Interviewer: Which surface does this nanobody cover on its target, a predicted ester cyclase from Vogesella?
The target sequence, possibly a single domain, is: MHTGITRRVALLTVAGGMMLSAGSWAATPLQVVQQYMAGWNAHDANQAAMAMDPEVEYYDVTVGESQYGVVVARDNVIRFFMNSFPDLKWQMLDKPVVTKNEVVFRWRFTGTNTGPNIDSSINEGKATGKPINFEGLSLVRIKNNKIVYQGDFYDALSLNKQLGNIK
The starting nanobody is: QVQLVESGGGLVQAGGSLRLSCAASGISSDNQRRGWYRQAPGKERELVAGIVIRNGVPYYADSVKGRFTISRDNAKNTVYLQMNSLKPEDTAVYYCAALDLSEDGDRYWGQGTQVTVSS

Structure prediction before any mutation:
Amino acid sequence: MHTGITRRVALLTVAGGMMLSAGSWAATPLQVVQQYMAGWNAHDANQAAMAMDPEVEYYDVTVGESQYGVVVARDNVIRFFMNSFPDLKWQMLDKPVVTKNEVVFRWRFTGTNTGPNIDSSINEGKATGKPINFEGLSLVRIKNNKIVYQGDFYDALSLNKQLGNIK
Amino acid sequence: QVQLVESGGGLVQAGGSLRLSCAASGISSDNQRRGWYRQAPGKERELVAGIVIRNGVPYYADSVKGRFTISRDNAKNTVYLQMNSLKPEDTAVYYCAALDLSEDGDRYWGQGTQVTVSS
């Protein structure tokens, strides 16, 4: 479940033109993640998927198993959440931890559930109309300027309470 | 010193089948993806099928689902692509690829094998 408000992160990346020039041939790991988040905040699943390796592994801790391939990531994760929260915003919180090949960062995801519920078993998957605001943490590994691993660890209890899916 | 050696390409009639093989050497980690990409003239190289070496989970491009099957033989460090119901649009050079996810690993390519599907 990818969530967060990235307008500050995206603006920092775009506004910090030196980072764009540093990424013209070989983007830094952070620049790749910022490009990925910009796709989310543009509500363009194809744009977000362009930051991913075709063989990306996507781990959602609440599912408890990895999914593989950019088509699955784009359609079953990215577009899924964009459809459920058409006004989503995904924001990086605090300074990320960046290594040679990895980015670890806290984030905040906000939006309103005006599309399908993320739990299709609740009220036949109908929209709840409820606002959400919750935090998570992602581990992202990059190789050859593409995301090869995306692990999302988020506050699913708060998310589902906010949606009214649980008490 | 990673080496990927493809075999099994050739000319086949539409509706026919081919089986590609890719033997790998010089990759010591089981934390890798092995797969097949293809490139038709004037087009970008695209993923056809891949497999997780550690657990055998396959993934496919939409254009080949239901027709192609990827499998692995870890004892031989070899992956196979069974291509059934071949179409003229499957004509391309097919490249074996390995994505080594270990700390010092990289993405590696074979030399490619031509697959030609005549109508």

Designer: It covers a patch of loops and strands, with the target's acidic D53, E55 and E57 and aromatic Y68 beside its K143 and V148. The binder meets these with all three CDRs and the framework residues Y37 and L47. Numbering is sequential along each chain, with no antibody scheme. Nothing here is measured in a lab: structures and outcomes alike are computed.

Interviewer: Each step is compared with the best design so far, the reference. What does S102D in CDR3 do?

Designer: It is predicted to improve binding and becomes the reference. The serine has a backbone hydrogen bond to the target's K143, while the aspartate has no steady contact. Binder E103 takes over that bond, L99 packs against K143, and framework D62 gains a salt bridge to the target's R74. The benefit seems indirect, perhaps from the loop settling differently.

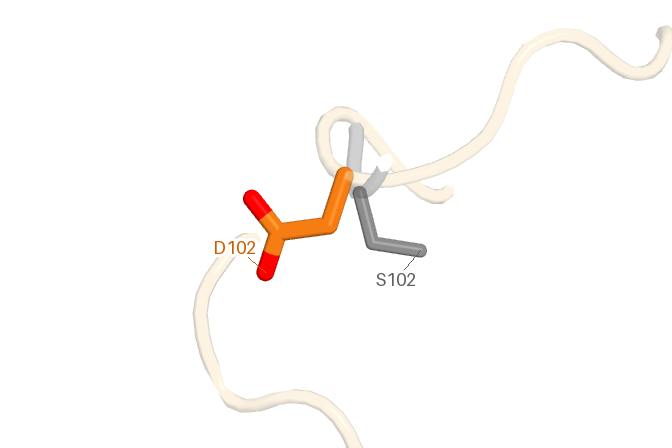
S102D, with no target residue near enough to draw; close-ups show old side chains in gray, new ones in orange and target residues in blue. Only one of the repeated predictions is pictured each time, with dashes for its possible hydrogen bonds; the text goes by what most predictions agree on, which may be fewer bonds.

Interviewer: And G105Y, in the same loop?

Designer: This mutation is predicted to stabilize the complex and is carried forward. Glycine offers only a backbone hydrogen bond to the target's K143, whereas tyrosine packs against K143 and V148, plausibly covering nonpolar surface that glycine cannot. Binder D104 now bonds to K143 through the backbone, as E103 and L99 let go. Binder R33 trades packing on the target's E55 for a bond to its backbone, and D62 touches the target's V71.

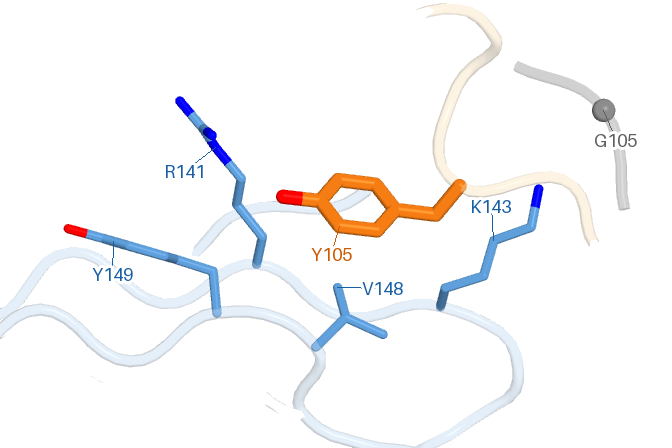
G105Y beside the target's R141, K143, V148 and Y149.

Interviewer: What about S28T in CDR1?

Designer: Predicted binding is about the same, so the reference stays. Neither serine nor threonine makes steady contact with the target, which leaves the extra methyl group little to do.

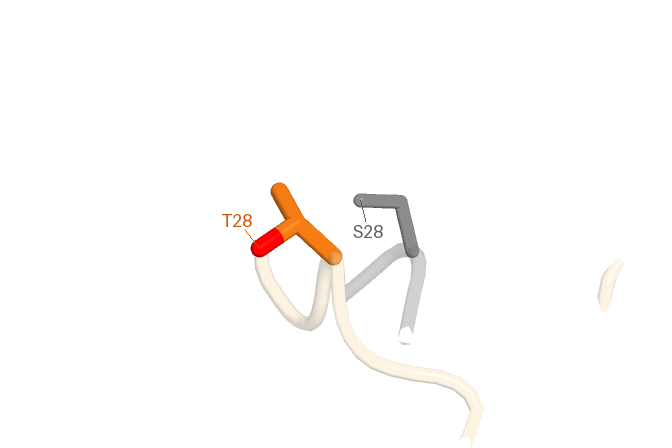
S28T, with no target residue within drawing range.

Interviewer: How does N55R in CDR2 fare together with D104N and R107T in CDR3?

Designer: The trio underperforms badly in silico, with no reliable pose. In the reference, binder N55 grazes the target's Y68. D104 has hydrogen bonds to the target's N101 and K143 and a salt bridge to K143, while R107 forms salt bridges with the target's D53 and E55. Neutralizing those charged side chains could be costly, but no single mutation can be blamed.

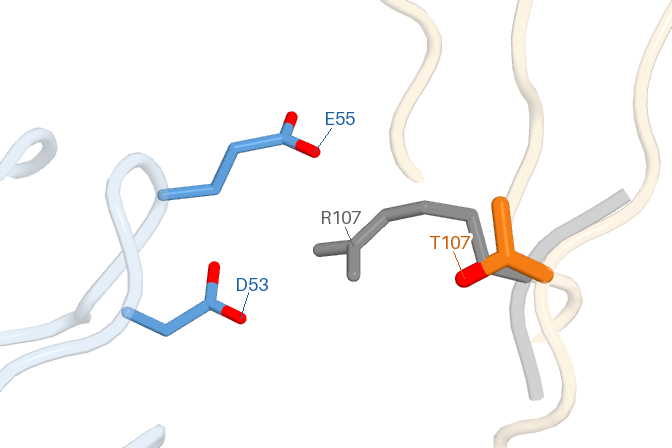
R107T laid onto the reference pose, near the target's D53 and E55.

Interviewer: What happens with V52I and Y59R in CDR2, plus R107K?

Designer: They are predicted to impair binding severely, and the pose becomes uncertain. Binder V52 normally rests against the target's Y68, and Y59 hydrogen-bonds to E55 while packing against E55, Y68 and G69. Arginine cannot reproduce that ring, and lysine at 107 keeps the charge but loses arginine's broad, forked tip. Any of these changes might contribute.

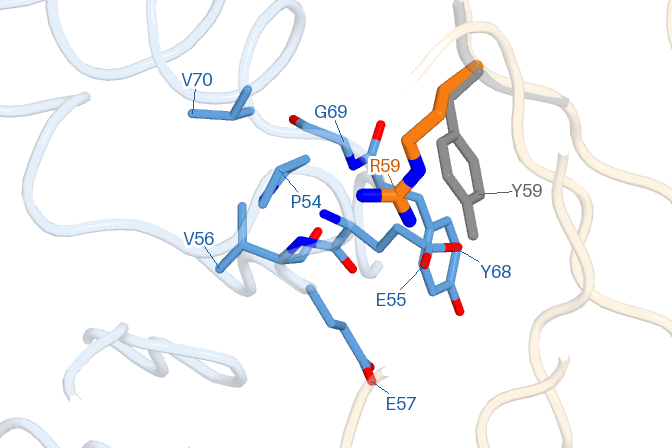
Y59R laid onto the reference pose, near the target's E55, Y68 and G69.

Interviewer: And R107N alone?

Designer: It is predicted to destabilize the complex greatly. Arginine's salt bridges to the target's D53 and E55 give way to a faint touch on E55. This step isolates the position, and suggests that the acidic pair needs a long, positive partner. The earlier combinations also remove this arginine, which may partly explain them.

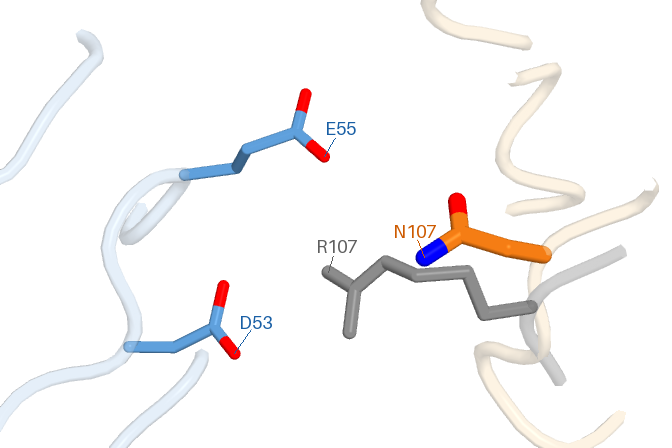
R107N beside the target's D53 and E55.

Interviewer: What does its neighbor do with D106I?

Designer: That variant falls far below the reference in silico and has no dependable pose. Aspartate forms a salt bridge with the target's K143, which isoleucine cannot. The cause could be the lost charge, or a branched, greasy side chain in a polar stretch of CDR3.

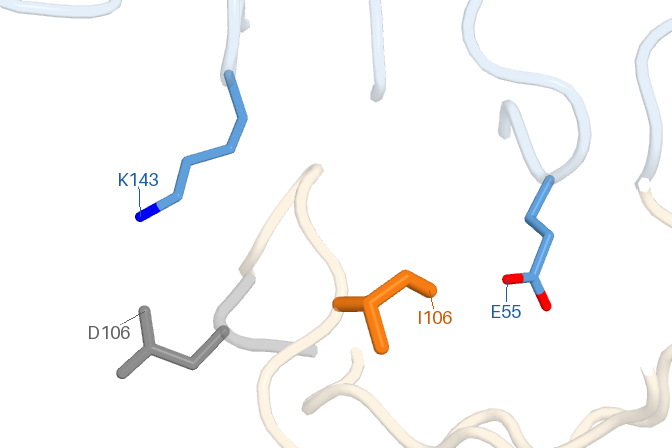
D106I laid onto the reference pose, near the target's E55 and K143.

Interviewer: How about L101R, also in CDR3?

Designer: It leaves predicted binding essentially unchanged and is not kept. Leucine only brushes the target's E57, while arginine forms a salt bridge with it but comes close to the target's positive R141. Binder R33 loses its own bridge to E57, V57 stops packing on the target's Y68, and Y105 on K143. Gains and losses appear to cancel.

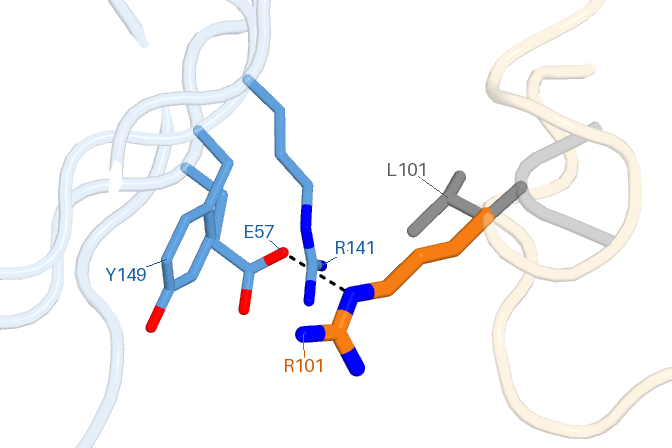
L101R among the target's E57, R141 and Y149.

Interviewer: What comes of V52Y, Y59K and Y105F together?

Designer: Predicted binding is heavily impaired, and no trustworthy pose emerges. A large ring replaces the small valine against the target's Y68, lysine replaces the tyrosine that holds E55, Y68 and G69, and the ring against K143 and V148 loses its hydroxyl. The CDR2 changes are chemically more drastic, but this step cannot separate the effects.

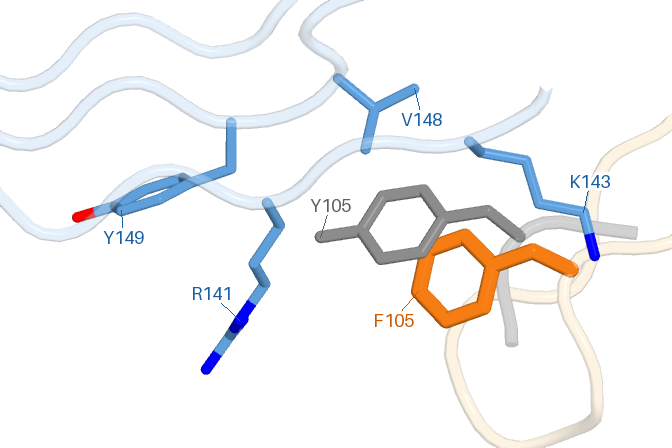
Y105F laid onto the reference pose, near the target's R141, K143, V148 and Y149.

Interviewer: And Q32I in CDR1?

Designer: It makes no appreciable difference in silico. Neither glutamine nor isoleucine has a steady partner on the target, so the added hydrophobicity apparently buys nothing.

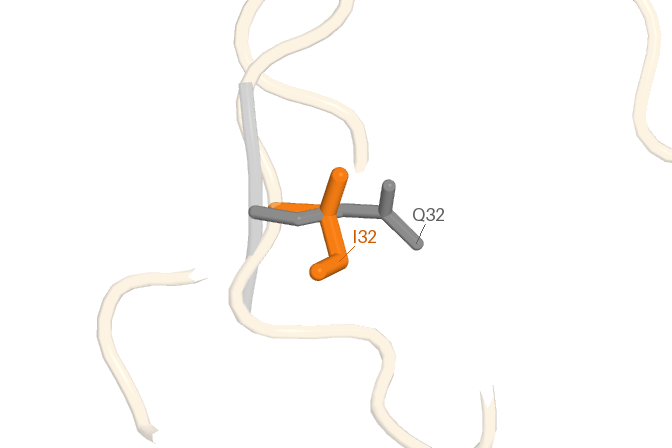
Q32I, with no target residue close enough to show.

Interviewer: What if S28T and L101R are combined with R33S in CDR1?

Designer: This combination outperforms the reference in silico, and all three mutations are carried forward. Binder R33 has a hydrogen bond to the backbone of the target's E55, a salt bridge to E57 and packing on Y68, whereas serine hardly reaches E55. R101 now takes over the backbone bond and the Y68 packing. T28 still makes no steady contact, and D104 loses its salt bridge to the target's K143.

Since S28T and L101R are each neutral alone, a reasonable inference is that shrinking residue 33 makes room for the new arginine. R33S is never tried alone, so the credit belongs to the set.

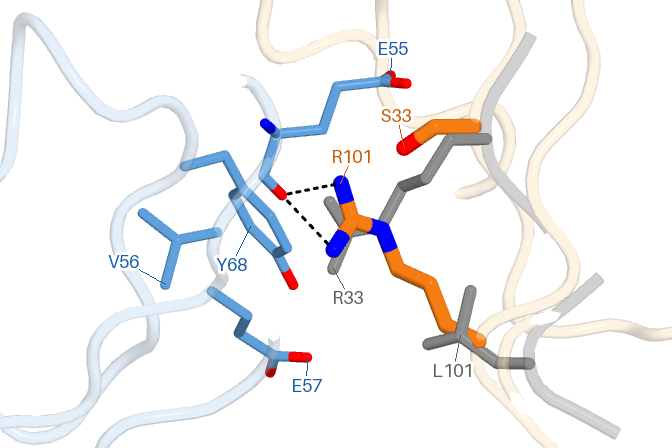
R33S and L101R beside the target's E55, V56, E57 and Y68.

Interviewer: From that reference, what does D106S do?

Designer: The complex is predicted to be about as stable, and aspartate stays. Serine gives up the salt bridge to the target's K143, but binder D104 regains one. Y105 stops packing on K143 and hydrogen-bonds to the target's R141. So the charge at 106 looks replaceable here. Isoleucine's trouble may lie in its shape or greasiness, although it is tried on a different reference.

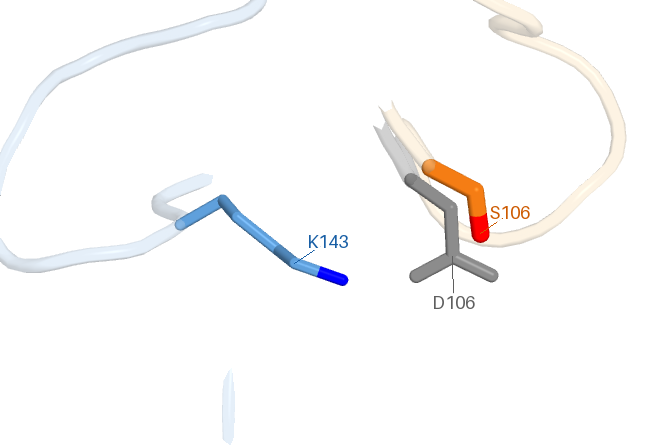
D106S near the target's K143.

Interviewer: How do R101L, Y105L and D106E fare, all in CDR3?

Designer: Together they are predicted to destabilize the complex sharply. Leucine at 101 still packs on the target's Y68 but loses the bond to the E55 backbone, which S33 does not supply. Leucine at 105 keeps the target's V148 but loses R141 and K143. Glutamate preserves the salt bridge to K143, so the leucines are likelier causes, though none is isolated.

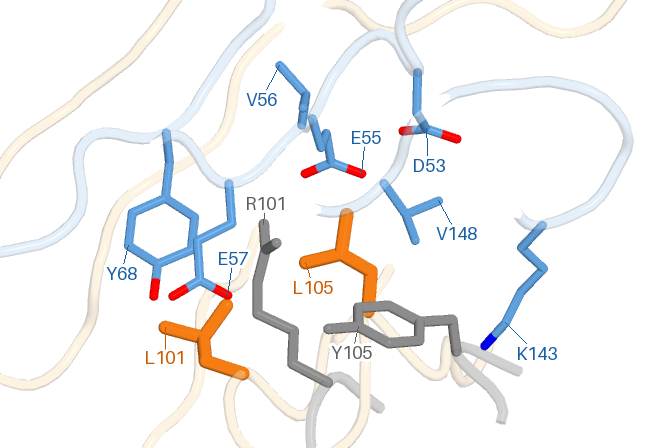
Y105L and R101L with target residues including E55, Y68, K143 and V148.

Interviewer: What about L99F in CDR3?

Designer: It performs on a par with the reference in silico and is not adopted. Leucine packs on the target's E55; phenylalanine does too and also reaches V148, while Y105 gains a hydrogen bond to the target's R141. The ring seems to fit, but the extra contacts bring no clear benefit.

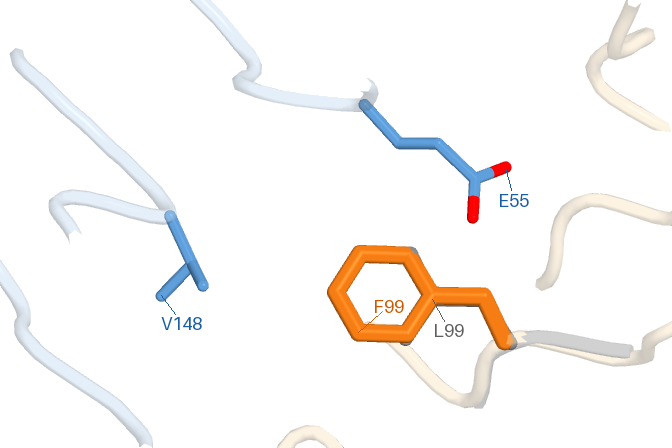
L99F beside the target's E55 and V148.

Interviewer: And Y59L, in CDR2?

Designer: That is predicted to impair binding, so tyrosine stays. Leucine maintains the packing on the target's Y68 and G69 but loses both the hydrogen bond and the packing with E55. Hydrophobic bulk alone seems insufficient where tyrosine's ring and hydroxyl can engage the glutamate.

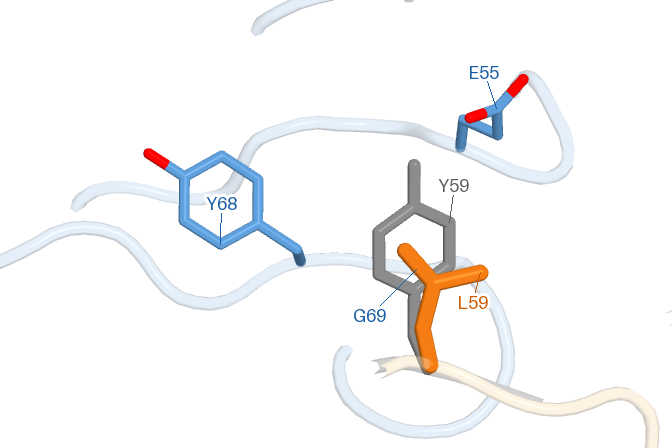
Y59L near the target's E55, Y68 and G69.

Interviewer: What does the binder's V57M do nearby?

Designer: Predicted binding holds level, and the reference is unchanged. Valine just skims the target's Y68, and the longer methionine packs against it. Binder V52, Y59 and R101 already touch that ring, so further cover may add little.

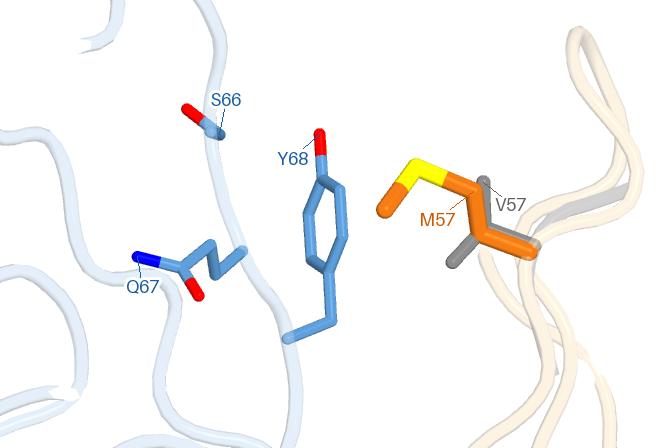
V57M beside the target's S66, Q67 and Y68.

Interviewer: How does Y105H compare?

Designer: It roughly matches the reference in silico and is not kept. Tyrosine packs against the target's R141, K143 and V148. Histidine retains V148 and makes a backbone hydrogen bond to K143, so a smaller, more polar ring appears to serve.

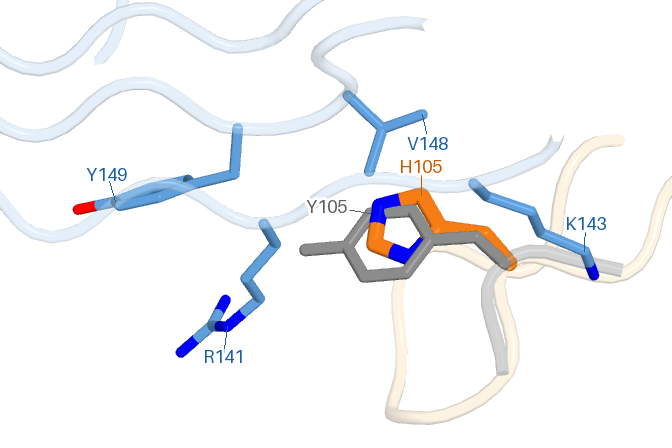
Y105H among the target's R141, K143, V148 and Y149.

Interviewer: And Y105F by itself?

Designer: Predicted stability is again much the same, so tyrosine remains. Phenylalanine keeps the target's V148 and packs on D53 and E55 in place of R141 and K143. The hydroxyl looks dispensable, which casts more suspicion on V52Y and Y59K in their earlier combination, though the reference has changed since.

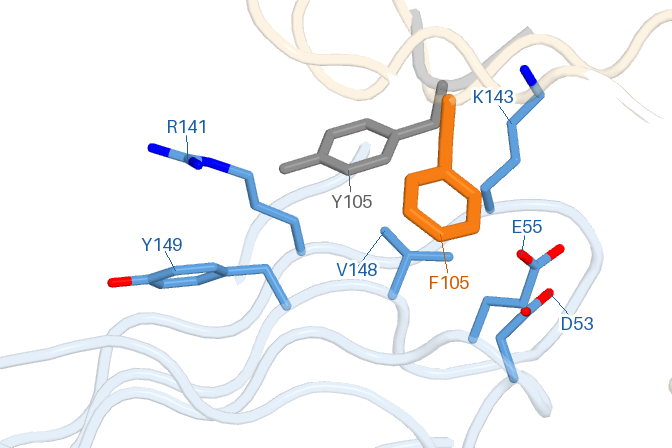
Y105F with target residues including D53, E55, K143 and V148.

Interviewer: Which design comes out best overall?

Designer: The one carrying S28T, R33S, L101R, S102D and G105Y. It far outperforms the starting nanobody in silico, with a confidently predicted interface.
Its sequence is: QVQLVESGGGLVQAGGSLRLSCAASGITSDNQSRGWYRQAPGKERELVAGIVIRNGVPYYADSVKGRFTISRDNAKNTVYLQMNSLKPEDTAVYYCAALDRDEDYDRYWGQGTQVTVSS

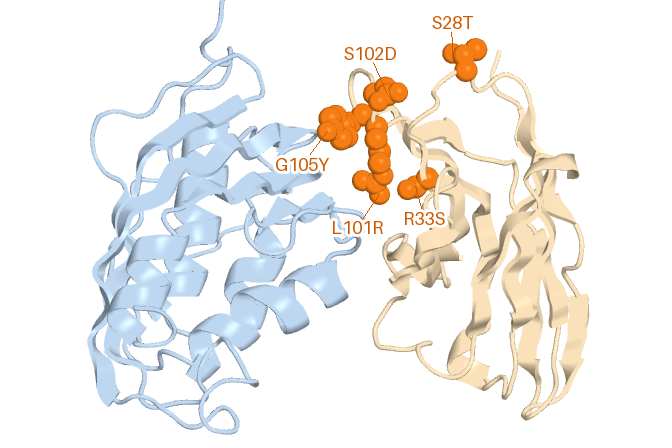
The final complex, with the target pale blue, the binder pale orange and the side chains that differ from the start as orange spheres.

Interviewer: So what does this target want from a binder?

Designer: The predictions favor surrounding the target's E55. That means arginine at binder position 107, bridging D53 and E55, and tyrosine at 59, bonding to E55 while covering Y68 and G69. Arginine at 101, paired with a small residue at 33, reaches the E55 backbone and Y68. Binder Y37, L47, V52 and L99 add packing, and D62 pairs with the target's R74, though most of these are never varied alone.

On the other side, they favor a ring at binder position 105 against the target's V148, whether tyrosine, phenylalanine or histidine. Aspartate at 102 seems to help indirectly, and an acidic residue at 104 or 106 can meet the target's K143.

They argue against replacing R107 with a short neutral residue, removing tyrosine from 59, or putting isoleucine at 106. Extra hydrophobic bulk at 32, 57 or 99 brings no predicted gain.